The target was UPF0225 protein BTA51_17910 from Hahella sp. CCB-MM4.

Target sequence: MTQTSNLLCPCGSGKNYQACCEIYHQGQAAPDPESLMRSRYTAFSGSMWQYLLDTWHSSTRPASLGNDDPVEWFKLEVHESSADSDKGKVSFSATFRQAGKWMQLRENSRFLHENGRWYYVDGDAEWVELDPGRNDPCPCGSGKKFKKCCG

Starting minibinder: SAEALLEEARRLHREQEAVRRRLEETPELRPRNFYDALQDAIPMALVDDAERKIRRMEETGEYTREEVERLVRDQRSDLASMRALLAALEAQ

Backbone model:
């Protein structure tokens, strides 16, 4: 499953997919934990389950992924990222909608660098329900009021 | 009958609410990754979806037996998912 190359990358970097996450989806190693995390979010949003497994550290990798009902992803926000030697961290929030309900996943993610590549390990993940009021900023990130955008 | 199935959907929704309440009372202290957290979040959202569908059907009277059958099937699947999660949390 391939994202349309001329569209903005779902990861929110401001680059087109072709110049952003597609590079890593095609096999190039991500240069830092943030780039890997963005590529994994984009893969998640495009149901690229094998890419997620291939970039998951073997110590924590699940046996399989996928085949869930589609989730509607809207926004990725990276709050902080760092790398120290072969260890990396990224803090982020990802906003989605399921069955008319606005939700947000948050994770403080841990990464390891091995054999020239970064791998996702695990994280302190949580989720919350969002309850936007009609006049609140839309959770989708458009900058419009909820009632004038996704409400 | 479609009416009997809608009554069943109401009963299942009460069960969905009860299990969701139990999940809310049983904190997930250490989710291990983004994917697991997503899988936990999805079934919780479906409880309110079932209520919305039932309310629409009751208020309008506009529904088919097939629509209610689909709702009931989805509710049973949602309950199975939430019960499995609750069992896992109680074992932690």
């Amino acid at each position: 499953m391939t994202q349309t190359s001329n569209l903005l990358c779902p990861c929110g970097s401001g680059k087109n997919y072709q110049a952003c996450c597609e590079i890593y989806h095609q096999g190039q190693a991500a240069p830092d934990p943030e780039s890997l995390m963005r590529s994994r979010y984009t893969a998640f949003s495009g149901s690229m389950w094998q890419y997620l497994l291939d970039t998951w550290h073997s110590s924590t990798r699940p046996a399989s992924l996928g085949n869930d009902d589609p989730v509607e992803w809207f926004k990725l926000e990276v709050h902080e990222s760092s790398a120290d030697s072969d260890k990396g961290k990224v803090s982020f929030s990802a906003t989605f909608r399921q069955a008319g309900k606005w939700m947000q996943l948050r994770e403080n993610s841990r990464f390891l660098h091995e054999n020239g590549r970064w791998y996702y390990v695990d994280g302190d993940a949580e989720w919350v329900e969002l309850d936007p009021g009609r006049n609140d900023p839309c959770p989708c990130g458009s900058g419009k009021k909820f009632k004038k955008c996704c409400g | 009958s479609a009416e009997a199935l809608l009554e069943e959907a109401r009963r299942l929704h009460r069960e969905q609410e009860a299990v969701r309440r139990r999940l809310e009372e049983t904190p997930e202290l250490r989710p291990r990754n983004f994917y697991d957290a997503l899988q936990d979040a999805i079934p919780m959202a479906l409880v309110d979806d079932a209520e919305r569908k039932i309310r629409r059907m009751e208020e309008t009277g506009e529904y088919t037996r097939e629509e209610v059958e689909r709702l009931v099937r989805d509710q049973r699947s949602d309950l199975a998912s939430m019960r499995a999660l609750l069992a896992a949390l109680e074992a932690q």

All structures and effects described here were computed, and none was confirmed by experiment.

The first mutant was Ala41Tyr, in binder helix 2, where the alanine rested against target Trp127. Its predicted effect on binding was unfavorable, and the starting design remained the parent. The tyrosine reached target Phe96 and Met103 as well as Trp127, but binder Ile42 and Ala45 lost touch with target Gln98, and binder Phe34 lost its backbone hydrogen bond to target Tyr120. The ring probably needed more room than the site offered and shifted the helix.

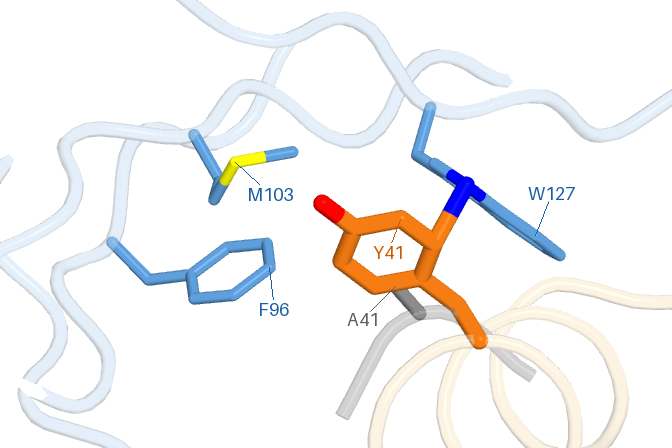
Ala41Tyr beside target Phe96, Met103 and Trp127, with the old side chain gray, the new one orange and target residues blue. Throughout, dashed lines are the polar contacts of just the one model drawn; the text goes by what most predictions agree on, which may be fewer bonds.

Asp40His changed the preceding residue of helix 2, an aspartate that only grazed target Trp127. Swapped into the parent, it left predicted binding essentially unaltered and was not kept. The histidine lay against Trp127, while binder Leu38 lost contact with target Phe44. Closer contact with the tryptophan brought no net benefit.

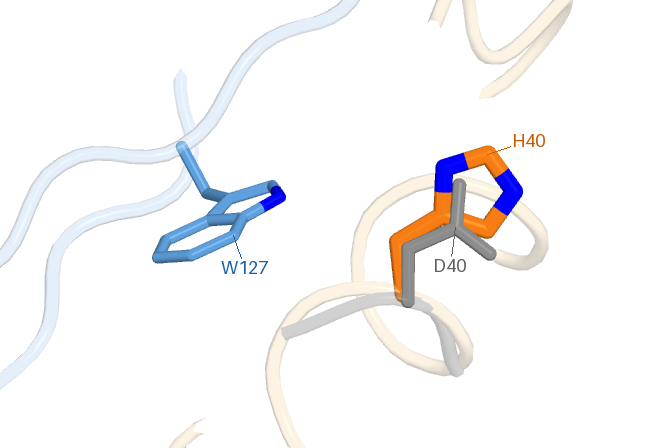
Asp40His with target Trp127.

Asp78Lys reversed a charge in binder helix 3, at a residue with no lasting target contact. The mutant was predicted to bind more tightly and became the parent. The lysine lay against target Asp69 and formed a salt bridge with it, which was the likely source of the gain, since an aspartate could only have repelled that acidic loop residue. Elsewhere, binder Pro31 gained a backbone hydrogen bond to target Ala125 and binder Tyr35 reached target Trp56, although binder Leu38 and Ile42 slipped away from target Phe44 and Gln98, respectively.

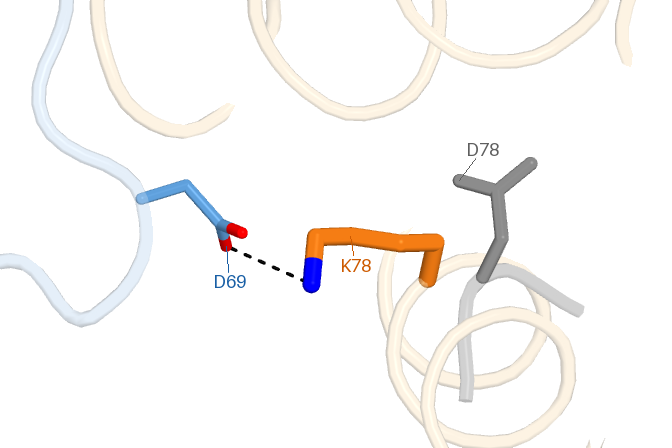
Asp78Lys with target Asp69.

Asp40Gln returned to the binder aspartate at the edge of target Trp127. The prediction amounted to a setback, and the mutation was dropped. Glutamine settled against Trp127, and binder Leu38 lost contact with target Val71. The histidine mutant had also given up a Leu38 contact without a penalty, so the contacts did not clearly explain the difference.

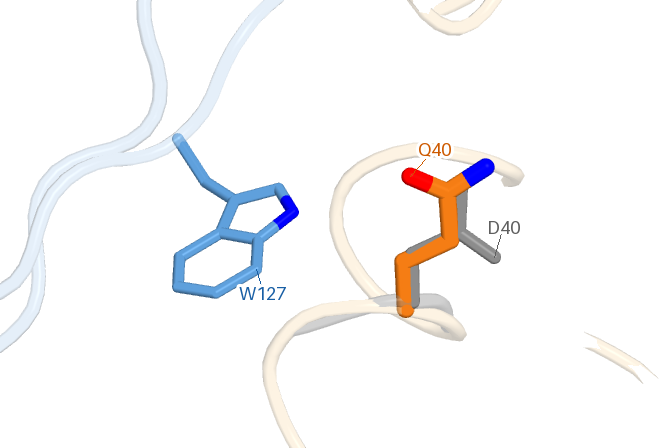
Asp40Gln with target Trp127.

Ala88Glu added a negative charge near the end of binder helix 3, where the alanine had no regular contact with the target. In terms of predicted binding it was neither a gain nor a loss, and the parent stood. The glutamate also stayed clear of the target, presumably too far away for its charge to matter.

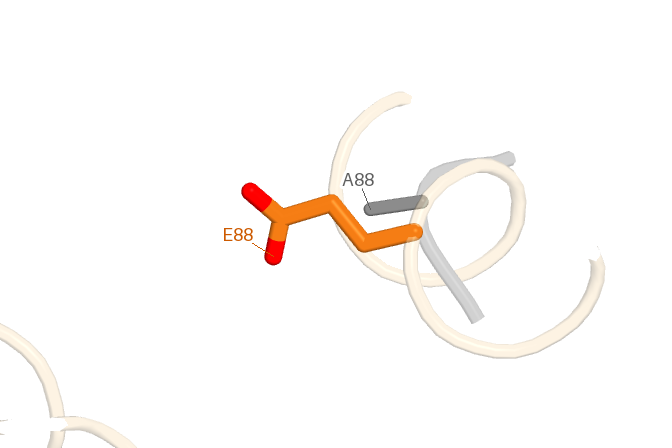
Ala88Glu, with no target residue near enough to be drawn.

Arg32Glu reversed a charge in the binder loop leading into helix 2, where the arginine made a backbone-to-backbone hydrogen bond with target Gly123. The computed call was strongly unfavorable, and the mutation was discarded. The mutant could not be placed reliably on the target, so its contacts were unknown. Glutamate could in principle make the same backbone bond, but target Gly123 lies between Asp122 and Asp124, and a negative side chain may have been repelled by that acidic stretch.

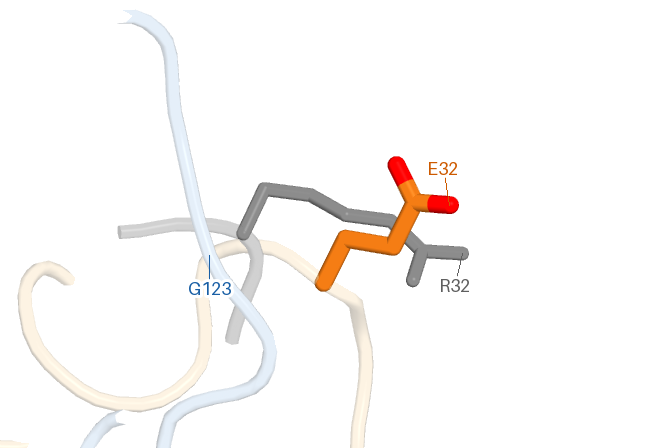
Arg32Glu laid onto the parent's pose, with target Gly123.

Glu24Arg reversed a charge in binder helix 1, at a glutamate that did not consistently touch the target. It made no appreciable difference to modelled binding and was not carried forward. The arginine formed a salt bridge with target Glu129 but also came near the positive target Lys101, while binder Arg20 no longer sat close to that lysine. The new attraction may have been offset by the new repulsion.

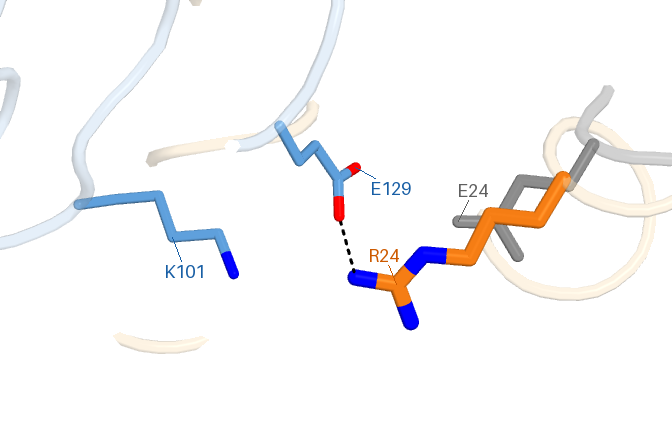
Glu24Arg with target Lys101 and Glu129.

Glu66Asp shortened an acidic side chain in binder helix 3 that lay away from the interface. The mutant was expected to bind much like the parent, which was retained. The aspartate made no lasting target contact either, so little change was to be expected from a swap that preserved the charge.

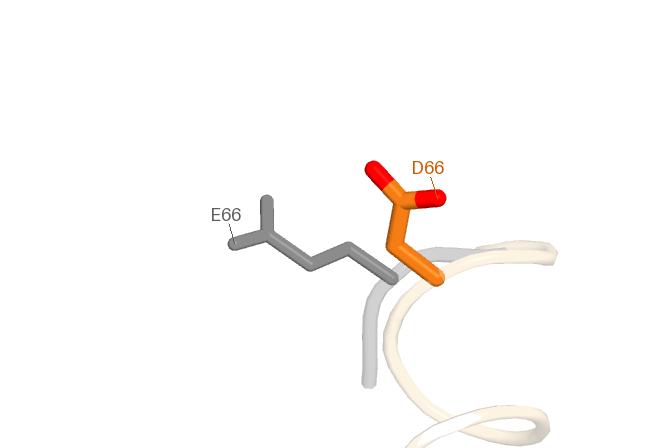
Glu66Asp, with no target residue in drawing range.

Leu38Phe enlarged a helix 2 residue that sat against a hydrophobic patch formed by target Val71, Trp73, Phe96 and Leu105. The predicted result was a neutral change, and leucine stayed. The phenylalanine kept those partners and added target Phe44 and Asn67. Around it, binder Ile42 traded target Val71 for Phe96 and Gln98, binder Gln39 gained a hydrogen bond to the backbone of target Gly66, and binder Pro31 lost its bond to target Ala125. The patch apparently accommodated either side chain, with gains and losses roughly in balance.

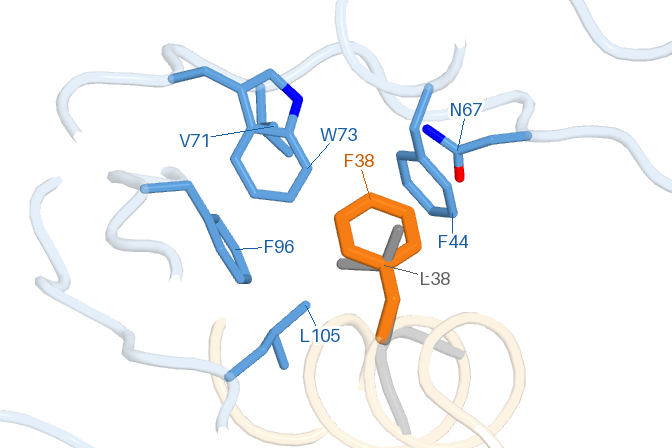
Leu38Phe with target Phe44, Asn67, Val71, Trp73, Phe96 and Leu105.

Ala45Asp put a charge on a helix 2 residue tucked against target Gln98, Lys101 and Met103. For predicted binding this was a large step backward, and the parent was unchanged. No dependable bound arrangement emerged. Despite the nearby lysine, the site was probably too tight and too sheltered from water for a carboxylate, and aspartate also supports a helix less well than alanine does.

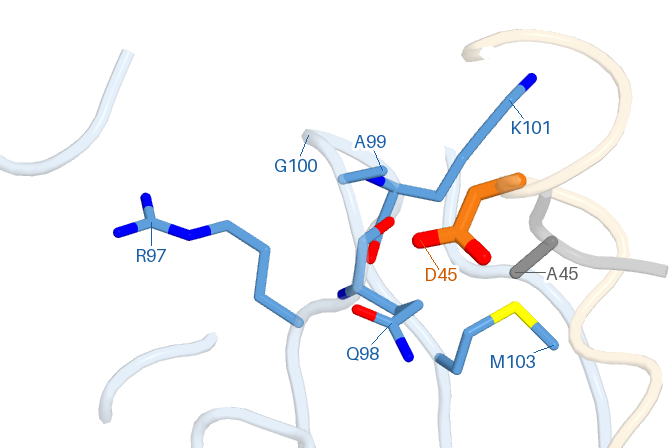
Ala45Asp superimposed on the parent's pose, with target Arg97, Gln98, Ala99, Gly100, Lys101 and Met103.

Gln39Tyr replaced a helix 2 glutamine that brushed target Gly66 and Asn67. Its modelled effect was strongly unfavorable, so it was not adopted. The tyrosine touched the same loop just as lightly. Binder Leu38 and Ile42 regained target Phe44 and Gln98, respectively, but binder Pro31 lost both its packing and its backbone hydrogen bond with target Ala125. Loosening of the binder loop may have contributed, though the contacts did not account well for so large a drop.

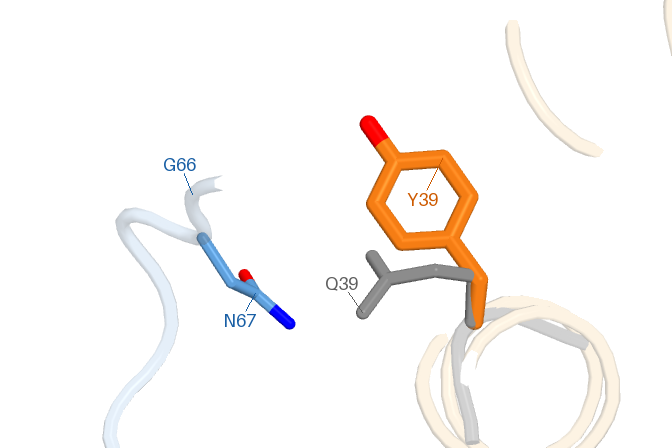
Gln39Tyr with target Gly66 and Asn67.

Ala41Gln placed a flexible polar side chain where the binder's alanine met target Trp127. Introduced into the parent, it severely impaired predicted binding and was set aside. The position of this mutant on the target was too uncertain to assign contacts. Together with the tyrosine result, this suggested that position 41 had little room to spare, and an amide would also have found few hydrogen-bond partners in its largely hydrophobic surroundings.

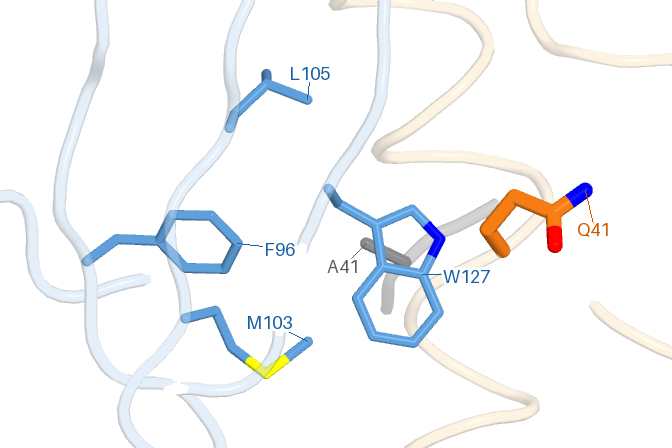
Ala41Gln with target Phe96, Met103, Leu105 and Trp127.

Pro31Trp altered the binder loop at a proline that lay against target Ala125 and made a backbone hydrogen bond with it. The mutant was predicted to bind about as well as the parent, and proline was kept. The tryptophan preserved the bond and extended over target Glu126 and Trp127, while binder Phe34 lost its backbone hydrogen bond to target Tyr120. The extra surface may have been offset by that loss or by giving up the rigidity of proline.

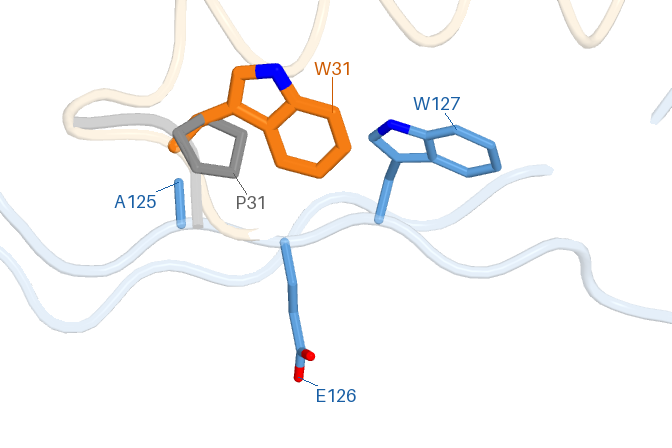
Pro31Trp with target Ala125, Glu126 and Trp127.

Leu46Tyr changed a helix 2 leucine that leaned on target Gln98. The computed outcome was an improvement, and this mutant, which still carried Lys78, became the parent. The tyrosine hydrogen-bonded to Gln98 and lay against both it and target Ala99. Binder Ile42 also recovered contact with Gln98 while leaving target Asp69. Tyrosine probably suited this partly polar edge because it offered a broad ring for packing along with a hydroxyl for hydrogen bonding.

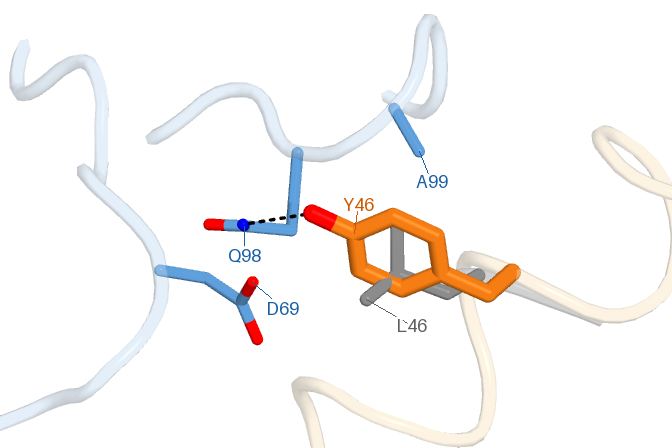
Leu46Tyr with target Asp69, Gln98 and Ala99.

Asp40Tyr tried a large aromatic residue in place of the binder aspartate that skimmed target Trp127. In modelled binding it was a step back from the parent and was dropped. The ring rested on Trp127, but binder Arg52, farther along helix 2, lost its hydrogen bond to the backbone of target Ala99. A small shift of the helix may have cost more than the new contact returned.

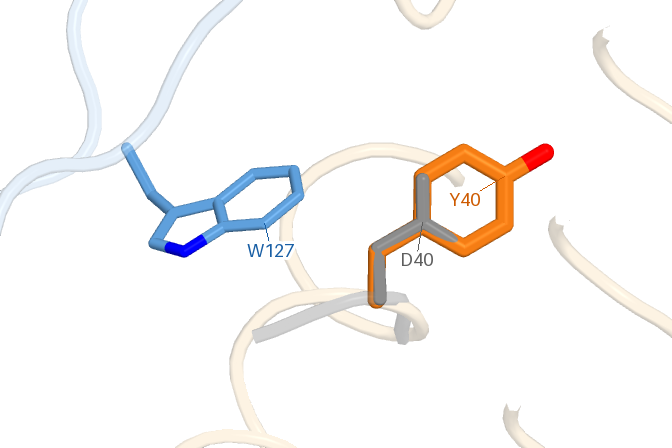
Asp40Tyr with target Trp127.

Asp40Met gave the same binder position, still only lightly touching target Trp127, a flexible hydrophobic side chain. The predicted call was neutral, and aspartate stayed. Methionine made contact with Trp127, and binder Leu38 regained target Phe44. Histidine, glutamine, tyrosine and methionine had all reached the tryptophan without improving on their parents, which suggested that contact from this position was worth little.

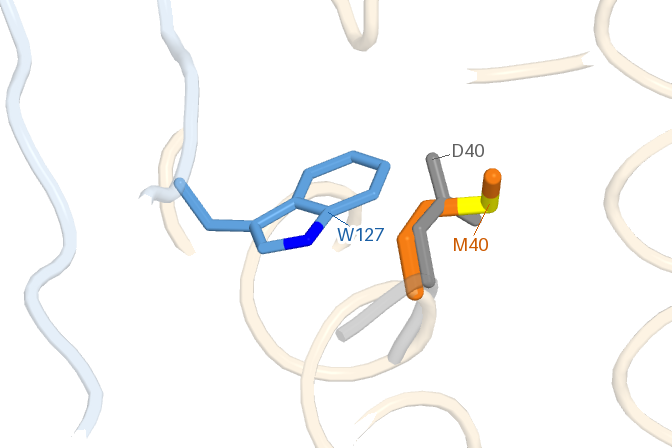
Asp40Met with target Trp127.

Lys78Gln removed the charge from the helix 3 lysine that formed a salt bridge with target Asp69. The change weakened predicted binding, and lysine was retained. Glutamine made no persistent contact with the target. Since a neutral residue fell short of lysine, the earlier gain probably came from attraction to Asp69 and not only from removing the binder's aspartate.

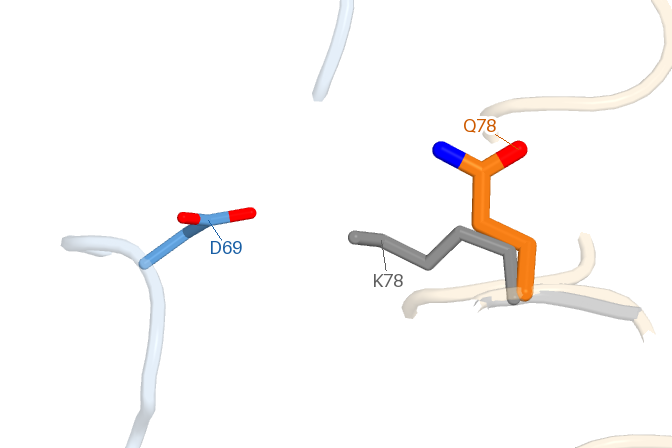
Lys78Gln with target Asp69.

The best design overall was the starting minibinder with Leu46Tyr + Asp78Lys. It was predicted to bind far better than the start, and its interface was modelled with confidence.

Final sequence: SAEALLEEARRLHREQEAVRRRLEETPELRPRNFYDALQDAIPMAYVDDAERKIRRMEETGEYTREEVERLVRDQRSKLASMRALLAALEAQ

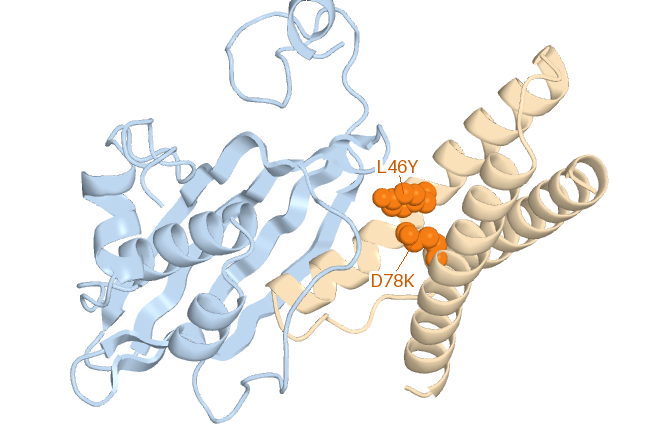
The whole final complex, with the target pale blue, the binder pale orange and the side chains that differ from the start shown as orange spheres.

The predictions favored a binder that laid a hydrophobic face of helix 2 across the target's strands. Binder Phe34 sat among target Phe44, Trp73, Phe92, Ala94 and Leu105, with backbone hydrogen bonds to Glu107 and Tyr120. Binder Asn33 and Tyr35 met target Trp56, and binder Ile42 and Met44 covered target Val71 and Trp127, respectively. None of these binder residues was mutated, so their roles rested on the modelled contacts alone. Position 38 took leucine or phenylalanine about equally well, whereas positions 41 and 45 favored the small alanine over every larger replacement tried.

Around that core, the predictions rewarded matching the target's polar groups, with tyrosine at binder position 46 for target Gln98 and Ala99, and lysine at 78 for target Asp69. Binder Asp48 paired with target Lys101 and binder Arg52 bonded to the backbone of target Ala99, though neither was tested. In the binder loop, arginine at 32 was strongly preferred to glutamate beside the acidic stretch around target Gly123.

The changes to avoid, as modelled, were bulk or polarity at binder positions 41 and 45, a negative charge at 32, tyrosine at 39, glutamine or tyrosine at 40, and loss of the positive charge at 78. Reaching for more of target Trp127 from positions 31, 40 or 41 brought no predicted gain, and neither did the mutations at 24, 66 and 88.